Shaping a nanobody against thioredoxin

An exposed tryptophan, just ahead of the catalytic Cys-Gly-Pro-Cys motif, marks this site on a thioredoxin from Polyporaceae. Beside it lie an acidic stretch and a loop bearing an arginine. The binder is a nanobody, numbered sequentially along its chain. All structures and effects described here are a model's predictions, plausible but untested.

Target: MVVKAISGIEEYHSIINSDKVVLVEFWAQWCGPCRVMSPVFENMSNGTNGIQFFKVNIDDEDAISGEIGVRSIPMFVAFQHGRKIDQFIGASPPGLETLIHKVKASA

Starting nanobody: DVQLVESGGGLVQPGGSLRLSCAASESIEGMAFVAWYRQGPGEQRELVAVIFRDGETYYADSVKGRFTISRDNAKNMVYLLMSNLRPEDTAVYYCNRNRRGPWGQGTQVTVSS

Structure prediction before any mutation:
């Protein structure tokens, strides 16, 4: 499954209000660790059912970034029914795997 | 619209220092980050430095160790302290909370021998 970029605050709200678990990577081009983790995130999206995968470029989407309170990137946030249910910050494939496992188990 | 106004540019010799200021019309505590970008003669605008709300920073490789970005939430200010300036740092410097704009007028930094 291709990781889709979210554009604009209205689309963001529509996506995170899903009944399914939505996992969003917050990233930027100038972020070295993000360049490592974005391919990992996309690869995991292809191997994971029941979770929808998206990304937000914080350098393009200041309203989204401000609302969720991004403080460091890469940041991975799980949403369901418009609520943040869990997150992981950092460039660790095992850390991201743990997040995905946790939110998939509670879906 | 949020306005970010740049100041503090000038003419400086190589090896010199300048401090740029970015004054925001709204509280910077609501912004995920503020960044400095620059555009040299005939070049595309490029990222220089970023400071996040929690103080985490990122720098372009070309300025690491020479430039320091900082923030003062009480004054709604973000600063770029530029040290050991080189002619290639000559550019119009802009601050913004995203790369899409709108952009201020910027502040010119000219480093000439």
């Amino acid at each position: 499954m291709v990781v889709k970029a979210i554009s604009g605050i209205e689309e963001y709200h529509s996506i995170i209000n899903s009944d399914k678990v939505v996992l969003v990577e917050f990233w930027a081009q100038w972020c070295g660790p993000c360049r490592v983790m974005s391919p990992v995130f996309e690869n995991m999206s292809n191997g994971t059912n029941g979770i929808q995968f998206f990304k937000v470029n914080i350098d393009d989407e200041d309203a989204i970034s401000g609302e969720i309170g991004v403080r460091s990137i890469p940041m991975f946030v799980a949403f369901q029914h418009g609520r943040k249910i869990d997150q992981f910050i950092g460039a660790s494939p095992p850390g991201l795997e743990t997040l995905i496992h946790k939110v998939k188990a509670s879906a | 619209d949020v306005q970010l106004v740049e100041s503090g540019g000038g003419l400086v010799q190589p090896g010199g220092s300048l401090r740029l200021s970015c004054a925001a019309s709204e509280s910077i505590e609501g912004m995920a980050f503020v960044a400095w970008y620059r555009q040299g003669p005939g070049e595309q605008r490029e990222l220089v430095a970023v400071i996040f709300r929690d103080g985490e920073t990122y720098y372009a490789d070309s300025v690491k160790g020479r430039f320091t970005i900082s923030r003062d939430n009480a004054k709604n200010m973000v600063y770029l302290l530029m040290s050991n300036l080189r002619p290639e740092d000559t550019a119009v410097y802009y601050c913004n909370r995203n790369r899409r704009g709108p952009w201020g007028q910027g502040t010119q930094v000219t480093v000439s021998s």

At the start, the nanobody's CDR2 loop and neighboring residues surround target Trp30 and reach Arg71, while its CDR3 faces target Asp59, Asp60 and Asp62. Every mutation below is in the nanobody and is made on the best design so far.

What does Val34Met/Asn98Ser do, given that Val34 in CDR1 has no lasting target contact and Asn98 in CDR3 hydrogen-bonds to target Asp62? The variant ranks higher, and both mutations are kept. Ser98 still lies against Asp62 but now bonds to the backbone of target Asp59. Met34 stays off the interface, and this comparison cannot divide the credit.

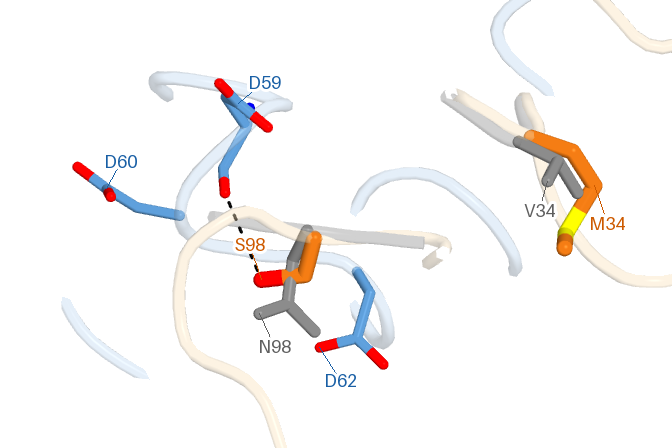
Asn98Ser and Val34Met with target Asp59, Asp60 and Asp62, old side chains in gray, new ones in orange and target residues in blue. Here and below, any dashes link polar atoms that lie close in one sampled model; the text counts only contacts that most of the models share.

Arg100 in CDR3 forms a salt bridge with target Asp60, so what follows from Arg100Thr? Computed binding goes down sharply. The model finds no reliable pose, probably because short, neutral threonine replaces neither arginine's reach nor its charge.

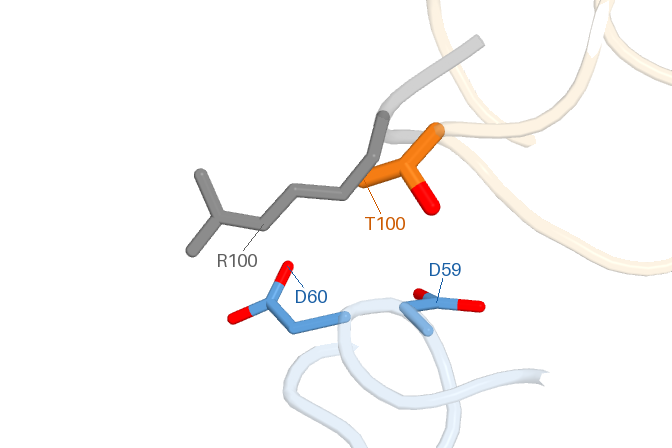
Arg100Thr with target Asp59 and Asp60.

In CDR2, Val50 touches target Trp30, and Phe52 touches target Trp30, Ile58, Arg71 and Ile73. How does Val50Ala/Phe52Trp fare? It ranks far lower, with no dependable placement on the target. Shrinking one side chain and enlarging the other may spoil the fit around Trp30, though either could be responsible.

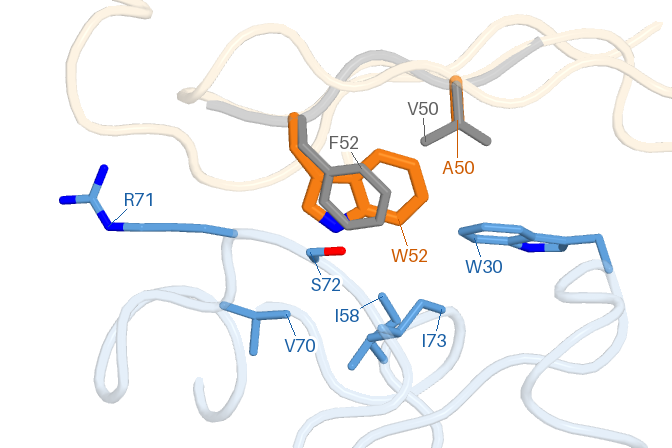
Phe52Trp and Val50Ala, laid onto the earlier design's pose, with target Trp30, Ile58, Arg71 and Ile73.

What about Val50Phe, which puts a ring where valine meets target Trp30? This is expected to reduce affinity greatly. The pose becomes uncertain, suggesting too little room for phenylalanine beside the target's indole ring.

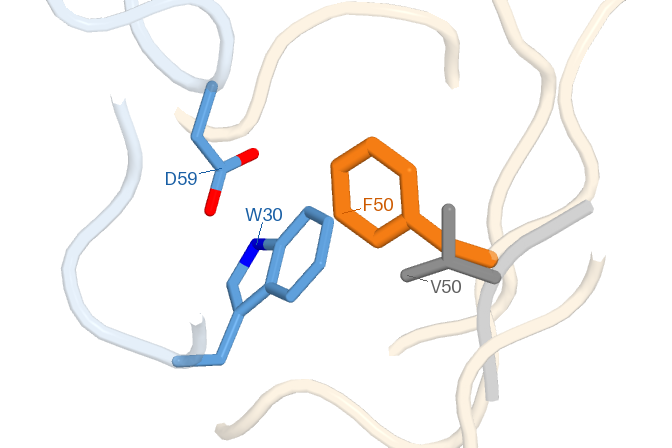
Val50Phe with target Trp30 and Asp59.

Tyr58 in CDR2 rests on target Trp30 and hydrogen-bonds to its backbone, while Arg100 pairs with target Asp60. What is the effect of Tyr58Phe/Arg100Lys? Computed binding goes down. Both new residues still touch their partners, but the hydrogen bond and salt bridge are gone. Either loss could explain why these conservative swaps fall short.

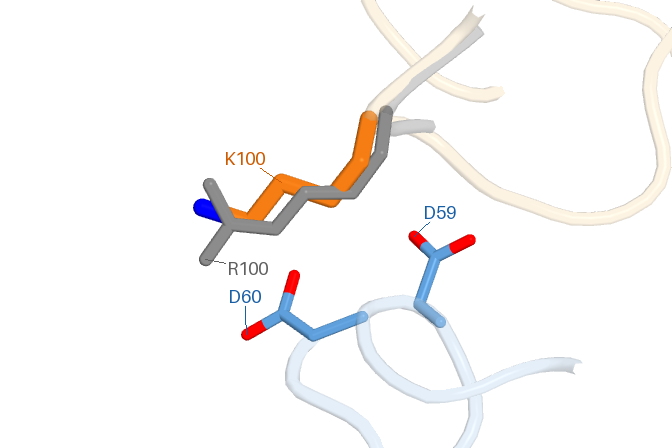
Arg100Lys with target Asp59 and Asp60.

How does Asp54Arg/Tyr58Leu compare, altering the CDR2 aspartate against target Arg71 and the tyrosine bonded to target Trp30? It ranks much lower. Arg54 brings a positive charge close to Arg71, and Leu58 touches Trp30 without the hydrogen bond. Repulsion and the missing bond may both contribute.

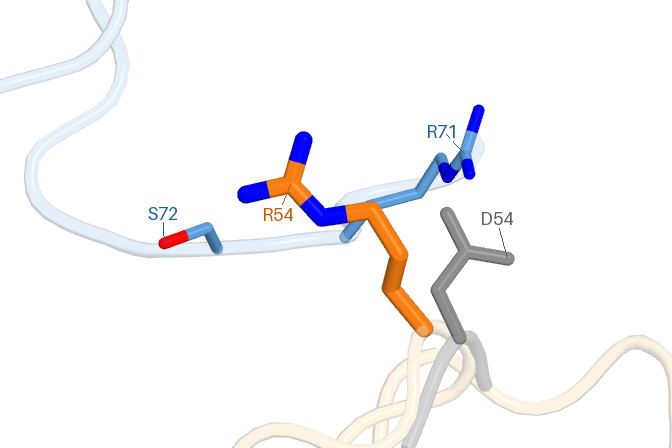
Asp54Arg with target Arg71 and Ser72.

What happens when Arg100Glu reverses the charge facing target Asp60? A large drop in affinity is expected. No convincing pose emerges, plausibly because the acidic stretch repels another carboxylate.

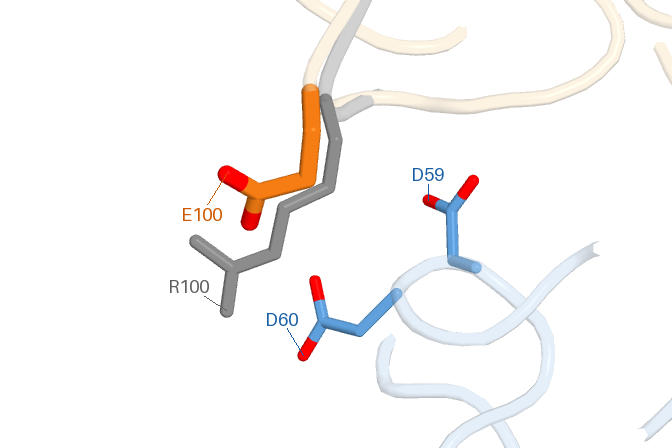
Arg100Glu, laid onto the earlier design's pose, with target Asp59 and Asp60.

Asp54 lies against target Arg71, so what comes of removing its side chain with Asp54Gly? The mutation is expected to enhance affinity and joins the best design so far. Gly54 only grazes Arg71, so new contacts do not explain the gain. The aspartate had no salt bridge there, and may have given up contact with water for little return.

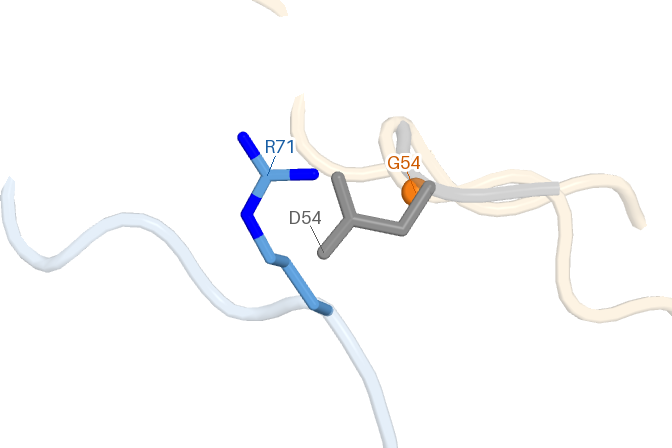
Asp54Gly with target Arg71.

How does Arg100Tyr, an aromatic replacement for the partner of target Asp60, turn out? It ranks far lower, and the model cannot settle on a pose. Tyrosine is large but uncharged, so bulk alone apparently does not serve here.

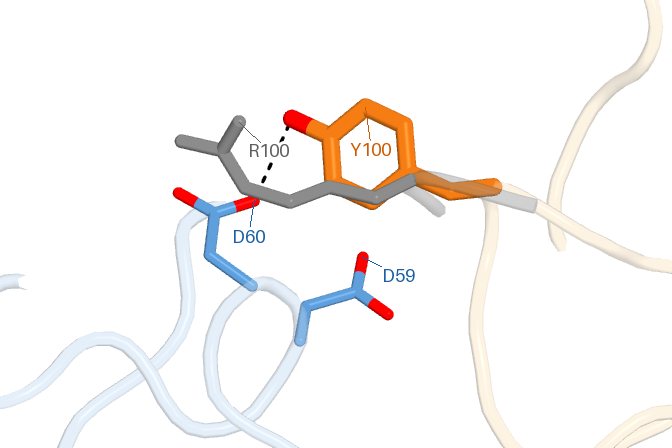
Arg100Tyr with target Asp59 and Asp60.

Phe52 sits among target Trp30, Ile58, Arg71 and Ile73. What does Phe52Lys do there? Computed binding falls steeply, leaving no trustworthy pose. Lysine probably pays heavily for placing a positive charge in a largely nonpolar patch bordered by arginine.

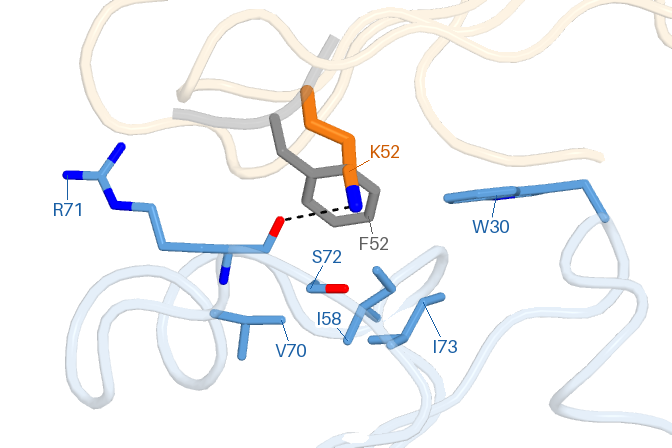
Phe52Lys with target Trp30, Ile58, Arg71 and Ile73.

Ser98 bonds to the backbone of target Asp59 and touches Asp62, so what happens when Ser98Asn restores the original residue? The ranking is about the same, and serine stays. Asn98 bonds to target Asp62 again, while the nanobody's Arg100 trades its salt bridge with target Asp60 for a hydrogen bond to that residue's backbone. The arrangements seem equivalent, hinting that Val34Met contributed to the earlier gain, though contacts do not show how.

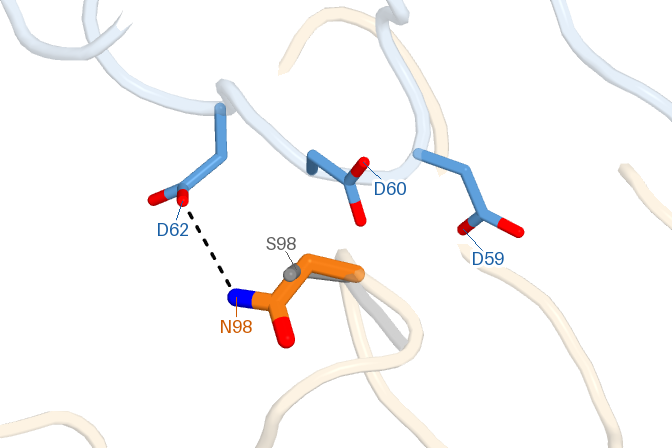
Ser98Asn with target Asp59, Asp60 and Asp62.

Arg53 in CDR2 sits near the like charge of target Arg71, and Arg100 pairs with target Asp60. What does Arg53Trp/Arg100Leu bring? Affinity is expected to be much reduced. Trp53 lies against Arg71 and the nanobody's Ala32 gains contact with target Val70, but Leu100 touches Asp60 without a salt bridge. Earlier results make position 100 the likelier cause, leaving the effect of Trp53 unknown.

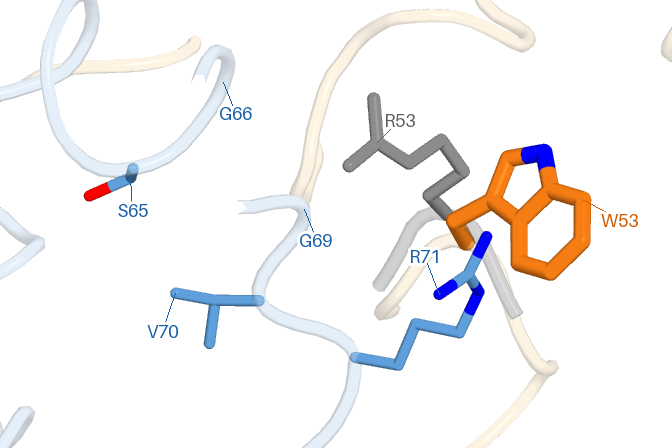
Arg53Trp with target Gly69, Val70 and Arg71.

The nanobody's Gly30, in CDR1, only brushes target Gly66. Does Gly30Arg change anything? Computed binding holds about level, and glycine is retained. Arginine scarcely meets Gly66 either, so this position probably lies too far out to matter much.

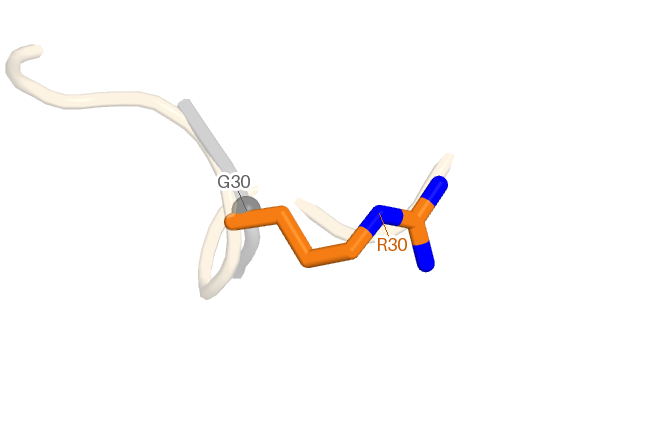
Gly30Arg, with no target residue close enough to be drawn.

What does Phe52Trp do alone, enlarging the ring that touches target Trp30, Ile58, Arg71 and Ile73? The variant ranks far lower and has no reliable pose. The rigid indole is probably too bulky, which could account for the Val50Ala/Phe52Trp result without any harm from alanine.

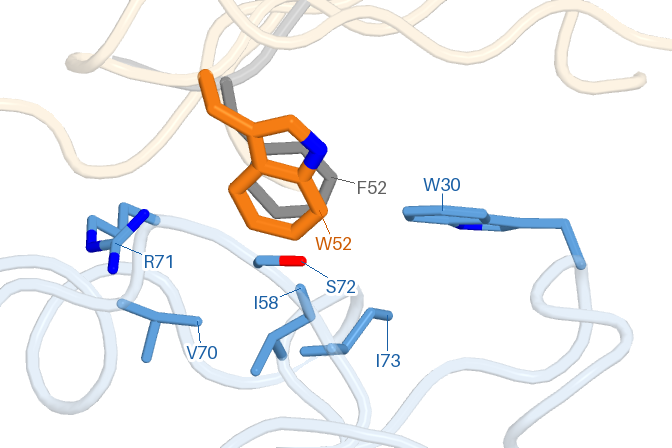
Phe52Trp with target Trp30, Ile58, Arg71 and Ile73.

Arg97 in CDR3 lies against target Asp62 and forms a salt bridge with it. How does Arg97Thr fare? Computed binding goes down a long way. Thr97 still hydrogen-bonds to Asp62, but a small neutral donor seems a poor substitute for the charge pair.

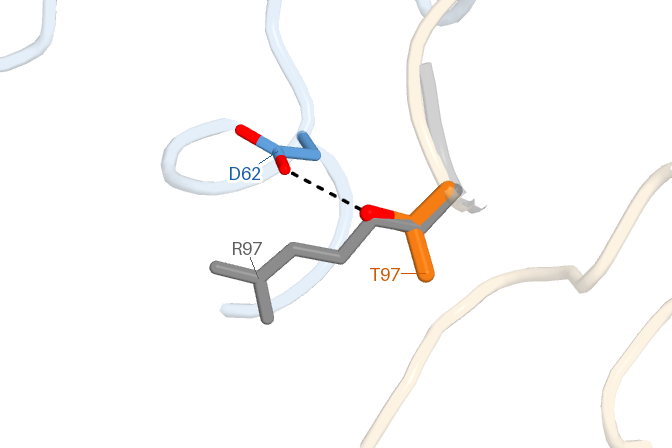
Arg97Thr with target Asp62.

Gly54 hardly reaches target Arg71, so what does Gly54Leu add? The ranking is essentially unchanged, and glycine stays. Leu54 rests against Arg71, the nanobody's Phe52 gains contact with target Ser72, and its Arg53 no longer sits near Arg71's charge. Since leucine matches glycine, the earlier gain more likely came from removing aspartate than from making room.

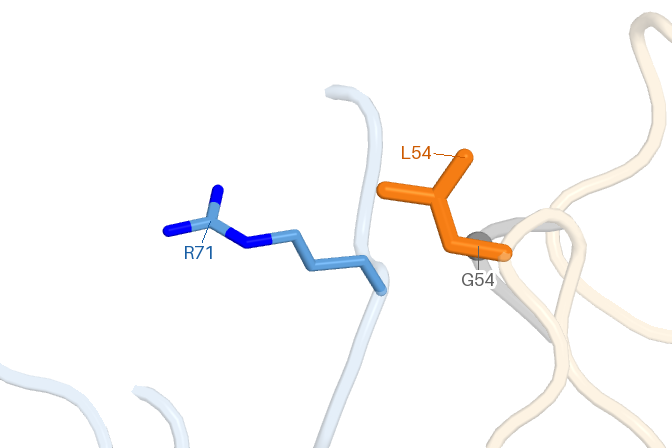
Gly54Leu with target Arg71.

What if Arg100His puts an imidazole in place of the arginine paired with target Asp60? This is expected to reduce affinity. His100 touches and hydrogen-bonds to Asp60, but the salt bridge disappears, and the nanobody's Ser98 loses its contacts with target Asp59 and Asp62. The remaining bond may explain why this shorter, mostly neutral residue costs less than threonine or tyrosine.

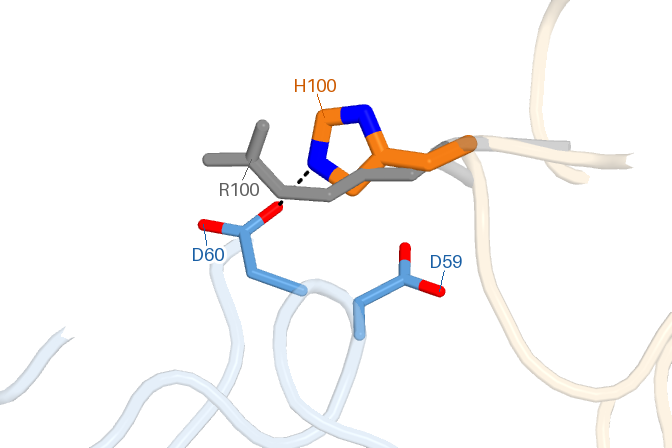
Arg100His with target Asp59 and Asp60.

How does Phe52Met perform, replacing the ring amid target Trp30, Ile58, Arg71 and Ile73 with a flexible chain? Computed binding goes up, and the mutation is kept. Met52 retains Trp30, Ile58 and Ile73 and touches Ser72 instead of Arg71. The nanobody's Gly54 gains a backbone-to-backbone hydrogen bond with Arg71, and its Ala32 moves from target Ser65 to Val70. Slim, nonpolar methionine probably lets the loop settle closer.

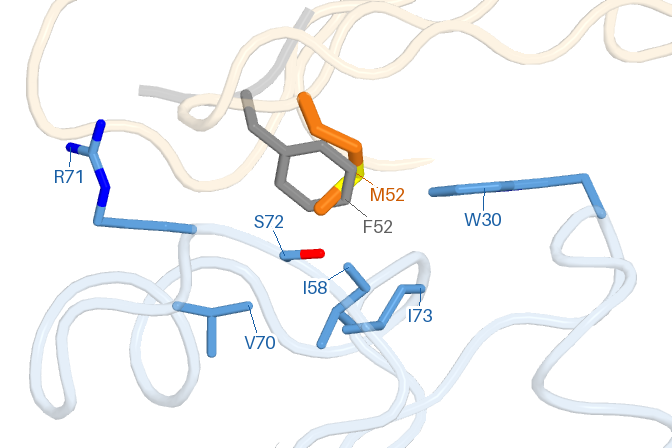
Phe52Met with target Trp30, Ile58, Ser72 and Ile73.

The best design overall carries Val34Met/Phe52Met/Asp54Gly/Asn98Ser. It ranks far higher than the start, and its interface is predicted with confidence.

Final nanobody: DVQLVESGGGLVQPGGSLRLSCAASESIEGMAFMAWYRQGPGEQRELVAVIMRGGETYYADSVKGRFTISRDNAKNMVYLLMSNLRPEDTAVYYCNRSRRGPWGQGTQVTVSS

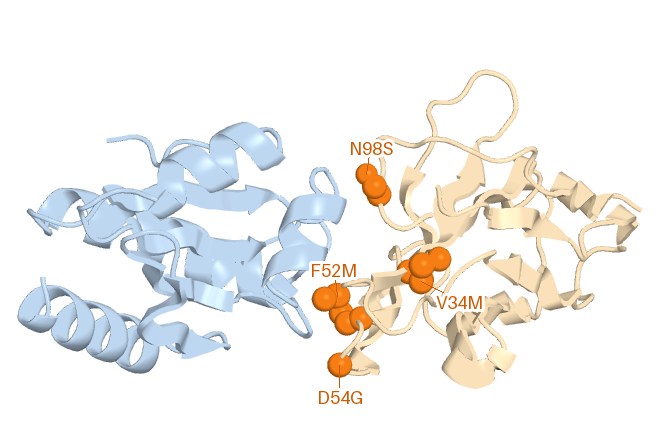
The final complex, with the target in pale blue, the nanobody in pale orange and side chains that differ from the start as orange spheres.

Around target Trp30, Ile58 and Ile73, the predictions favor closely fitted nonpolar side chains on the nanobody: valine at 50 and methionine at 52, alongside the unvaried Phe33 and Leu47. They disfavor phenylalanine at 50 and tryptophan or lysine at 52. Tyrosine is the safer choice at 58, although it was never changed alone. Near target Arg71, they prefer an uncharged residue at 54, either glycine or leucine.

At the acidic stretch, the predictions favor arginine at nanobody positions 97 and 100, facing target Asp62 and Asp60. Every variant replacing either ranks lower, so neutral or acidic substitutes are best avoided, and even lysine at 100 is doubtful. Position 98 accepts serine or asparagine, while the unvaried Tyr37 and Arg99 hydrogen-bond to target Asp59.